# Tuning a minibinder against a ChrR-like cupin protein

The target is a ChrR-like cupin domain-containing protein from Pseudomonadota.

Target sequence: MTSQTATASSRDTLLSLDPASLPWVPWAMPGTQFKLLSADPESGRFSLMIRLEKNCNAPSHRHIGAVEGLVLEGGFHYDDAPDVRYTAGMYVLERDGAVHRPVSPEGAVMFAVFHGPIEGLDDEGNVTGRIGCGWHVRTWGAALAAISSPSPSR

Starting binder sequence: MTIEEKIKKLLEEIKEKYKDKGYDIELGFKNEGKGFYALIIENKKEETFYLLQASVNKENVEEIVDKIFDKAVEIIKQ

Co-folded model of the target and the binder:
């Protein structure tokens, strides 16, 4: 079967990304920012670096599909379970339909994979918006365009 | 030819060659020498967005840009 030599050549065609080279972009929830790492419009899956600002207290939201997160810096807890703190190195799985409100007194950075869109909720539980794969690609693109053009080309 | 001139040429070529396919193609960001490039491809009919991005450095930027545009063609041709 294929040798390591042939496999190594195949792997050289993959694109890779150092998240440190990417800018933080304001996210839909106050006190949060993101970097878009990947997006698959066919499945609706997208992956982000997420930053929760110090003293972050984002509004409640619901996930359509599972969310898998890995905390990289700082930490957060959910408002209804303040004794359970998630800190660097910890993996967090949020099931399809999970509703929660993250709180981060110290701030946090995490990597997360979203298997579907995020629904923002008002105080009465009504959906106020939905942001999925397409929204993130458009928002990311607009933010990058604003940063990369210090003077407009003709 | 600079990398910026090469990217502009590649964008013009792909837009002209595939103009009847209904895709809108934009370069999201560029950084000379150290950074990343992002190409965003919108299929206007299906309202779908594709993202192709990768980190670059002075040694690999031309190769990575070529790979990004090759992958863009693959998306558009399917």
């Amino acid at each position: 079967m294929t040798s390591q030599t042939a496999t190594a050549s195949s792997r050289d065609t993959l694109l890779s990304l150092d998240p440190a080279s990417l800018p933080w972009v304001p996210w839909a929830m106050p006190g949060t920012q993101f970097k878009l790492l990947s997006a698959d419009p066919e499945s609706g899956r997208f992956s982000l670096m997420i930053r929760l600002e110090k003293n972050c207290n984002a509004p409640s939201h619901r996930h359509i599909g599972a969310v898998e997160g890995l905390v990289l810096e700082g930490g957060f807890h959910y408002d209804d379970a303040p004794d359970v703190r998630y800190t660097a190195g910890m993996y967090v799985l949020e099931r399809d339909g999970a509703v929660h409100r993250p709180v981060s007194p110290e701030g946090a950075v995490m990597f997360a994979v979203f298997h579907g869109p995020i629904e923002g909720l008002d105080d009465e539980g009504n959906v106020t918006g939905r942001i999925g794969c397409g929204w993130h690609v458009r928002t990311w693109g607009a933010a990058l365009a604003a940063i990369s053009s210090p003077s407009p080309s003709r | 030819m600079t990398i910026e001139e090469k990217i502009k040429k590649l964008l013009e070529e792909i837009k002209e060659k595939y103009k009847d396919k209904g895709y809108d193609i934009e370069l999201g960001f560029k950084n000379e020498g150290k950074g990343f490039y992002a190409l965003i491809i919108e299929n206007k009919k299906e309202e779908t967005f594709y993202l192709l991005q990768a980190s670059v450095n002075k040694e690999n930027v031309e190769e990575i840009v070529d790979k990004i545009f090759d992958k863009a063609v693959e998306i558009i041709k399917q």

All structures and outcomes here are computed predictions, and none has been checked by experiment.

## Step 1: E32→F, I40→G and L51→I

Do the binder mutations E32→F, I40→G and L51→I tend to improve or spoil binding?

Prediction: They tend to spoil it, and badly.

In the starting binder, I40 on the second strand rests against target V137 and G141, while L51 on the third meets target L36, V137 and W140. Glycine removes one hydrophobic side chain, and isoleucine reshapes the other. The binder's loop residue E32 has no stable contact to lose. The variant cannot be placed reliably on the target, so poorer packing is only an inference. The starting sequence remains the working design.

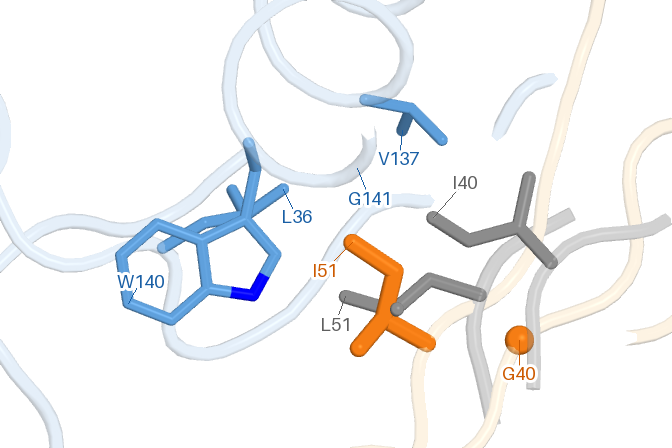
L51→I and I40→G, overlaid on the earlier pose near target L36, V137, W140 and G141, with old side chains gray, new ones orange and target residues blue. Only one of the repeated predictions is pictured each time, with dashes for its possible hydrogen bonds; some don't hold up in repeat predictions, and the text doesn't count them.

## Step 2: T48→F and A54→N

What do T48→F and A54→N do to the strength of the complex?

Prediction: They weaken it severely.

Both sit on the binder's third strand, where T48 grazes target P41 and A54 lies against target L15. Asparagine puts a larger, polar group beside that leucine, and phenylalanine adds bulk near the proline. Either could be disruptive, but no dependable binding pose emerges to show how.

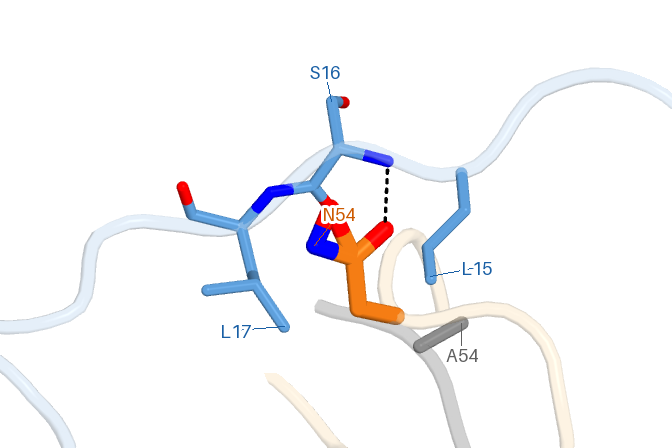
A54→N beside target L15, S16 and L17.

## Step 3: I40→G, F49→L and S55→D

Do I40→G, F49→L and S55→D affect how the binder holds the target?

Prediction: They seem to, as binding weakens sharply.

Binder I40 and F49 together cover a target helix at G134, V137, R138 and G141. Binder S55 hydrogen-bonds to target S21 and the backbones of S16 and D18. The mutations shrink the helix cover and bring a negative charge near the acidic D18. Both are plausible costs, though the variant's position is too uncertain to confirm either.

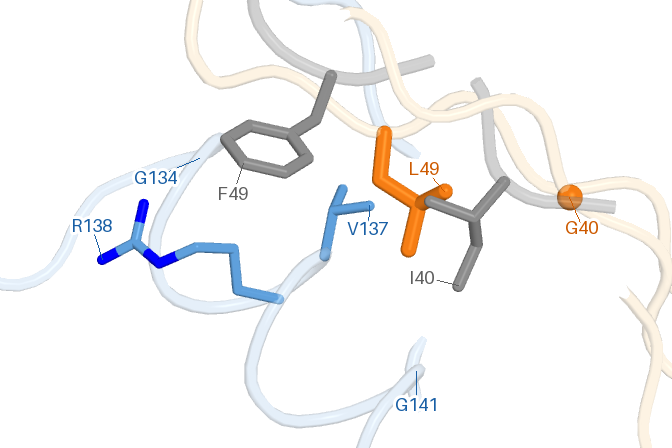
F49→L and I40→G, overlaid on the earlier pose near target G134, V137, R138 and G141.

## Step 4: F29→L, K30→E and I64→S

Is binding impaired by F29→L, K30→E and I64→S?

Prediction: No, it is roughly preserved.

On the binder's first strand, L29 meets target S148 as the phenylalanine does, and E30 adds a backbone hydrogen bond to that serine. Binder S64, in the second helix, only brushes target L15, while binder S55 gains contact with target D18. These adjustments bring no net advantage, so the working design stays.

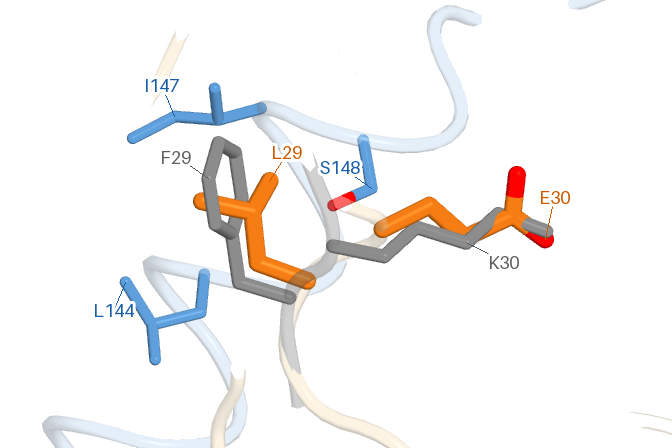
F29→L and K30→E near target L144, I147 and S148.

## Step 5: F36→A and Q53→M

Would a variant with F36→A and Q53→M be preferred over the working design?

Prediction: No, the working design binds far better.

Binder F36, on the second strand, reaches target S21, L22, P23 and L144, whereas alanine only skims the first two. Binder Q53 hydrogen-bonds to target W140 and the backbones of L36 and L37. Methionine lies against target L17 and W140 but makes none of those bonds. Lost aromatic packing and lost polar contacts may both contribute.

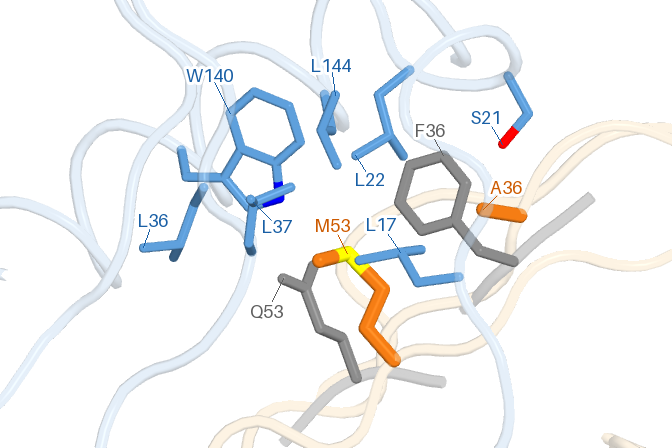
Q53→M and F36→A among target L17, S21, L22, L36, L37, W140 and L144.

## Step 6: F29→D and I40→H

Do F29→D and I40→H raise binding?

Prediction: They don't; they lower it.

Binder position 29 trades target S148 for L144. At position 40, histidine keeps the contact with target G141 but loses V137, and binder Q53 gives up its bond to the target's L37 backbone. A polar ring probably suits the valine less than isoleucine does, though an aspartate against leucine could also hurt.

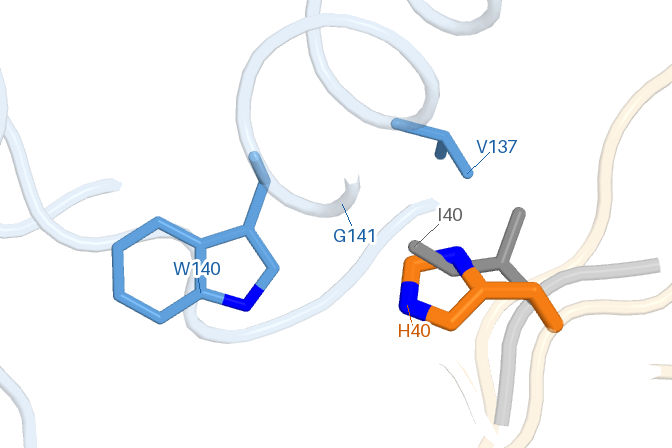
I40→H near target V137, W140 and G141.

## Step 7: F49→D and K67→Y

Are F49→D and K67→Y likely to improve binding or spoil it?

Prediction: They seem to do neither.

Binder D49 retains the phenylalanine's contacts with target G134, V137 and R138, and adds a salt bridge to R138. On the binder's second helix, K67 touches only target L15, while tyrosine also reaches R11 and hydrogen-bonds to D12. The extra contacts yield no clear gain, perhaps because polar groups must shed water to form them. Neither mutation is kept.

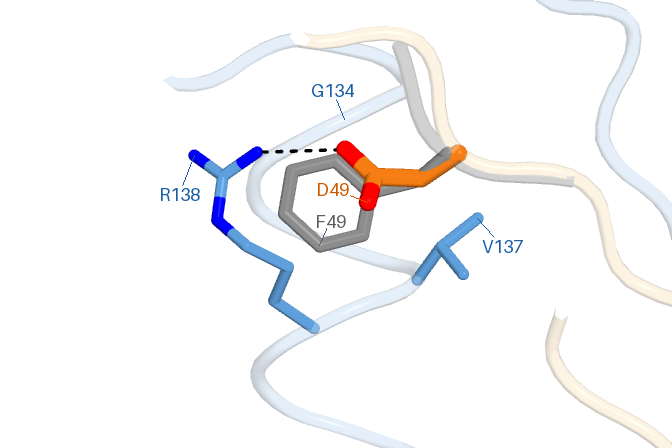
F49→D against target G134, V137 and R138.

## Step 8: T48→R and F49→Y

How do T48→R and F49→Y change the strength of the complex?

Prediction: They strengthen it.

Where binder T48 hardly reaches target P41, the longer arginine rests on it, hydrogen-bonds to its backbone and forms a salt bridge with target E42. Binder Y49 keeps an aromatic ring over target G134, V137 and R138. The new contacts belong to arginine, but the mutations arrive together and neither can take sole credit. Both enter the working design.

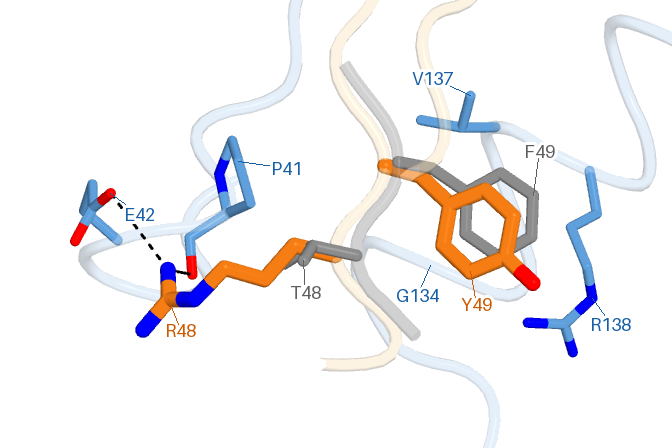
F49→Y and T48→R beside target P41, E42, G134, V137 and R138.

## Step 9: K30→M, K34→V and S55→Q

Do K30→M, K34→V and S55→Q have any effect on binding?

Prediction: They appear to, and binding becomes much weaker.

Binder Q55 keeps a hydrogen bond to the target's D18 backbone, but loses serine's backbone pairing with S16 and its bond to S21. The light touches of binder K30 on target S148 and binder K34 on target S21 vanish too. The binder shifts, pulling its R48 off target P41 and its A54 off target L15. Glutamine may be too long for this close approach of the backbones.

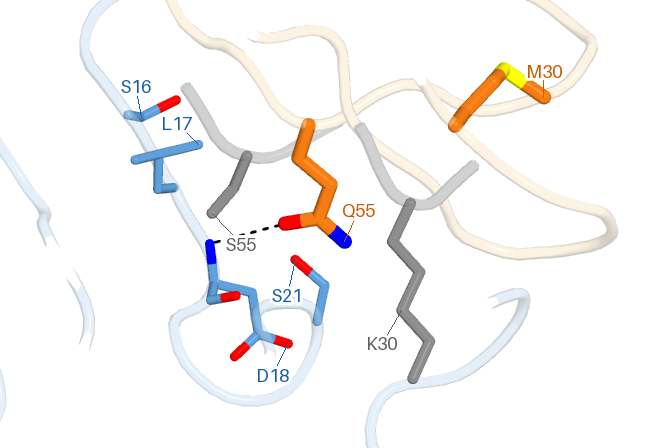
S55→Q and K30→M, shown with target S16, L17, D18 and S21.

## Step 10: G28→H and I76→V

Does binding suffer from G28→H and I76→V?

Prediction: Not at all; it is enhanced.

Binder G28, on the first strand, scarcely meets target L144. Histidine supplies a ring that lies against target L144 and A145 and hydrogen-bonds to S148. Binder Q53 also gains target L22 while losing its bond to L37. Position 76, in the binder's second helix, makes no lasting contact either way, so histidine is the likelier contributor, although it is not tested alone. Both mutations carry forward.

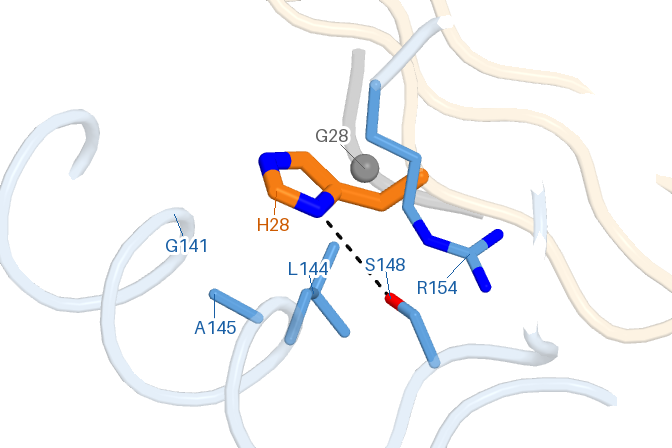
G28→H near target G141, L144, A145 and S148.

## Step 11: Y49→H, A54→Q and D70→E

Would Y49→H, A54→Q and D70→E be a better choice for engaging the target?

Prediction: No, the working design binds better.

Binder H49 still meets target G134, V137 and R138, and binder Q54 still meets target L15. Position 70 stays out of the interface, but its neighbor K71 loses contact with target L15. Glutamine may crowd that leucine, though such similar contacts leave the decline largely unexplained.

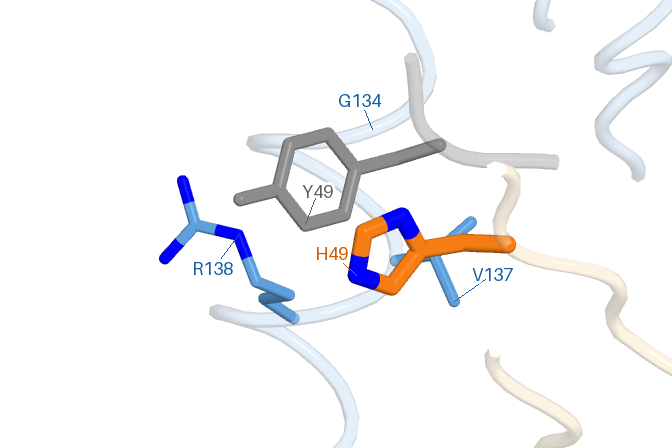
Y49→H against target G134, V137 and R138.

## Step 12: L11→F, A38→V and S55→N

Does combining L11→F, A38→V and S55→N increase binding?

Prediction: It doesn't; binding falls.

On the binder's second strand, V38 makes fuller contact with target L144 than alanine does, while position 11 in the first helix stays clear of the target. Binder N55 keeps hydrogen bonds to target D18 and S21 but loses the backbone pairing with S16. Among other rearrangements, binder L51 leaves target W140 and binder K71 leaves target L15. These losses may outweigh the added packing.

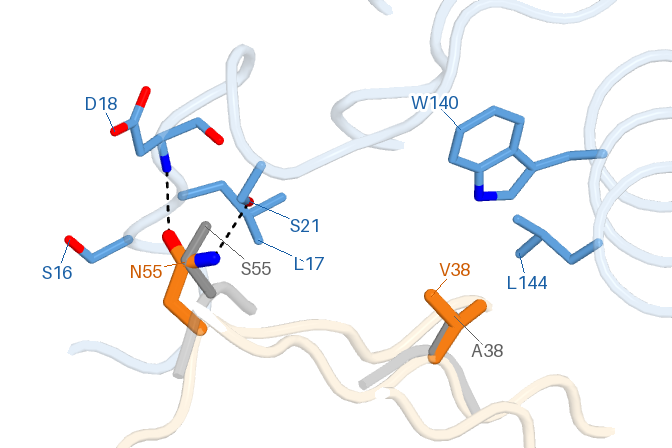
S55→N and A38→V with target S16, L17, D18, S21, W140 and L144.

## Step 13: F36→S and I40→N

Do F36→S and I40→N tend to help or harm binding?

Prediction: They tend to harm it greatly.

In the working design, F36 covers target L22, P23 and L144, and I40 covers target V137. All of those partners are nonpolar, so serine and asparagine are probably poor substitutes. The variant settles into no convincing pose, leaving its contacts unknown.

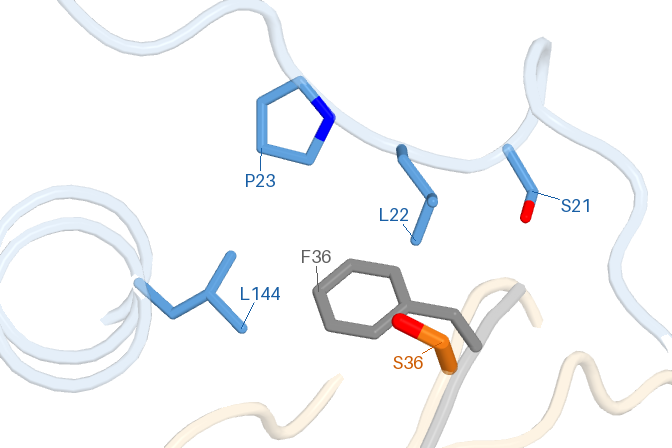
F36→S near target S21, L22, P23 and L144.

## Step 14: L27→A and R48→T

What happens to the strength of the complex with L27→A and R48→T?

Prediction: Nothing notable.

Restoring threonine at binder position 48 removes the salt bridge to target E42 and leaves a glancing contact with P41. Position 27, on the binder's first strand, has no regular target partner. Small shifts elsewhere, such as binder I40 regaining target G141, may compensate, but the salt bridge appears dispensable here. The working design keeps L27 and R48.

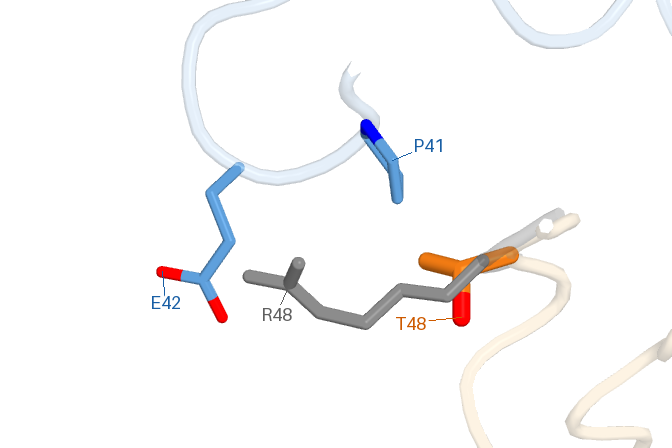
R48→T beside target P41 and E42.

## Step 15: I40→K and Y49→M

Is binding affected by I40→K and Y49→M?

Prediction: It seems so, as binding weakens.

Binder K40 still touches target V137, and binder M49 keeps tyrosine's partners on the target, G134, V137 and R138. The contacts alone do not explain the result. Placing a charge beside valine may be costly, as may swapping a rigid ring for a flexible chain.

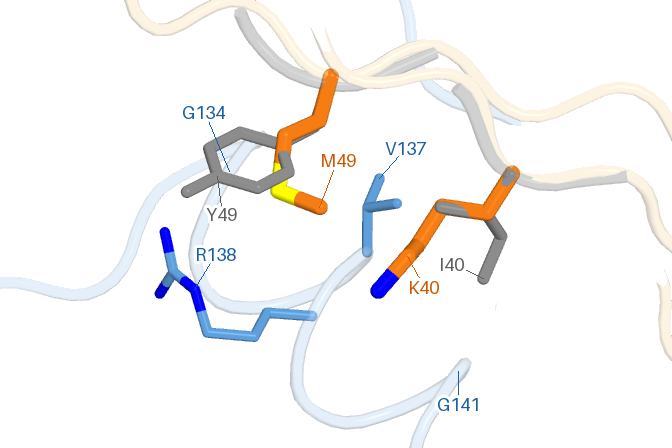
Y49→M and I40→K along target G134, V137, R138 and G141.

## Step 16: F29→L, F36→L and S55→R

Do F29→L, F36→L and S55→R impair binding?

Prediction: Yes, severely.

Binder R55 keeps the backbone pairing with target S16 but loses serine's contacts with L17, D18 and S21. Leucine at binder position 36 no longer reaches target P23, and position 29 trades packing on target S149 for a backbone bond to S148. The binder moves, and its K34 loses a salt bridge to target D18. Arginine's bulk and the missing ring at 36 are both plausible causes.

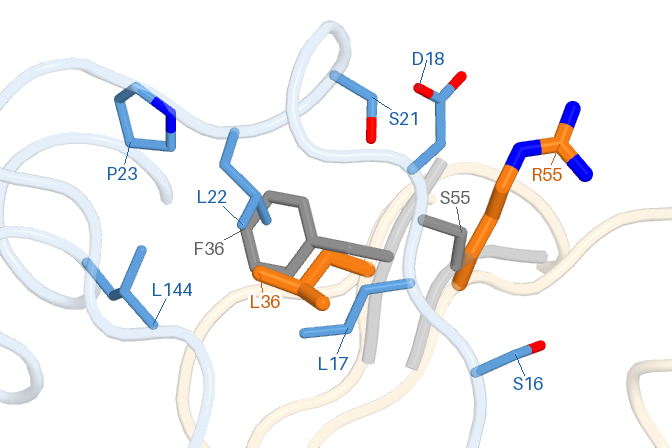
S55→R and F36→L among target S16, L17, D18, S21, L22, P23 and L144.

## Step 17: Y23→F, R48→K and L52→I

Would a variant carrying Y23→F, R48→K and L52→I be favored over the working design?

Prediction: Yes, it binds better.

Binder K48 preserves arginine's salt bridge to target E42 and also nestles against P41 and E42. Further along that strand, I52 picks up a faint contact with target L15, while binder position 23 remains outside the interface. Lysine may fit the target loop more snugly, or the other mutations may help through the binder's own packing. All three are kept.

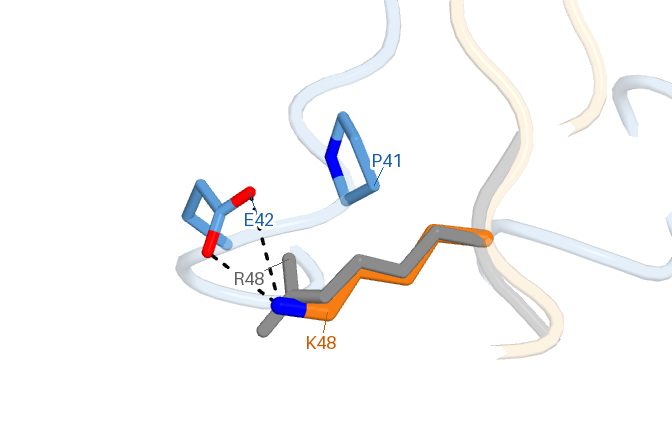
R48→K beside target P41 and E42.

## Step 18: Y49→S and Q53→V

Is binding raised by Y49→S and Q53→V?

Prediction: It isn't; it is lowered.

Binder S49 retains target V137 but loses tyrosine's reach to G134 and R138. Binder V53 keeps target L17 but loses L22, along with the hydrogen bonds to W140 and the L36 backbone. Binder K67 gains contacts with target T13 and L14, apparently too little to offset the shortened side chains. The working design is unchanged.

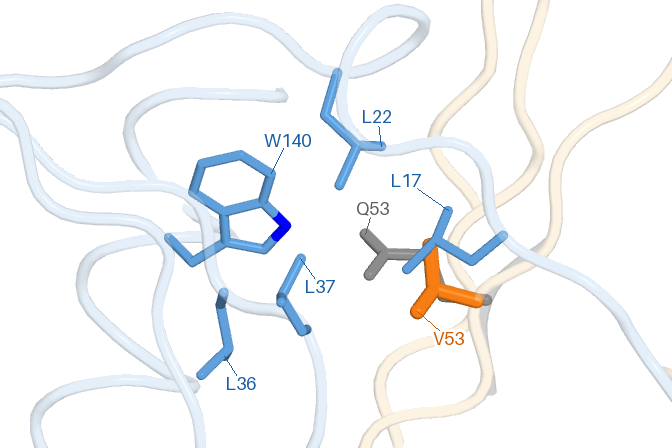
Q53→V among target L17, L22, L36, L37 and W140.

## The final design

The best design comes from step 17 and is predicted to bind far better than the start. It carries Y23→F, G28→H, T48→K, F49→Y, L52→I and I76→V.

Final sequence: MTIEEKIKKLLEEIKEKYKDKGFDIELHFKNEGKGFYALIIENKKEEKYYLIQASVNKENVEEIVDKIFDKAVEIVKQ

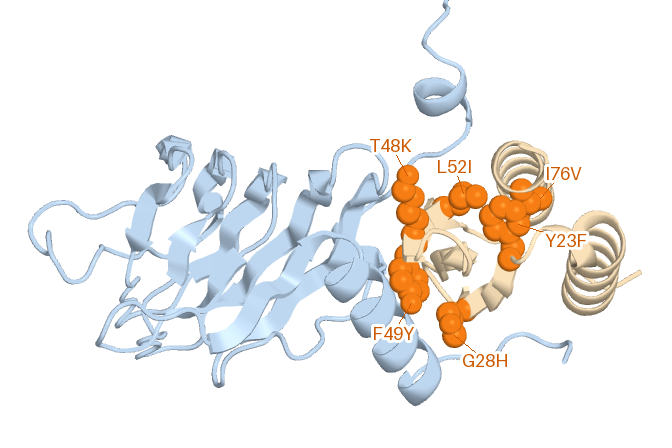
The whole final complex, with the target pale blue, the binder pale orange and side chains that differ from the start as orange spheres.

## What this target wants from a binder

The predictions favor a hydrophobic strand face, with binder F36 against target L22, P23 and L144, binder I40 against target V137, and binder L51 against target L36 and W140. The binder's small A54 joins its I64, K67 and I68 around target L15.

They also favor polar side chains of the proper length. Binder Q53 offers an amide to target W140 and the L36 backbone, while the compact binder S55 sits close enough to bond with target S16, D18 and S21.

At the edges, the preferred design lays rings along the target helix, with binder H28 on L144 and A145 and binder Y49 on G134, V137 and R138, although aspartate at 49 is tolerated in one combination. Binder K48 complements target E42, but a positive charge there seems optional.

Because the mutations come in groups, any single-residue rule is an inference. Still, the predictions consistently disfavor variants that shrink binder F36, put glycine or a polar residue at 40, enlarge A54 or S55, or strip the amide from Q53.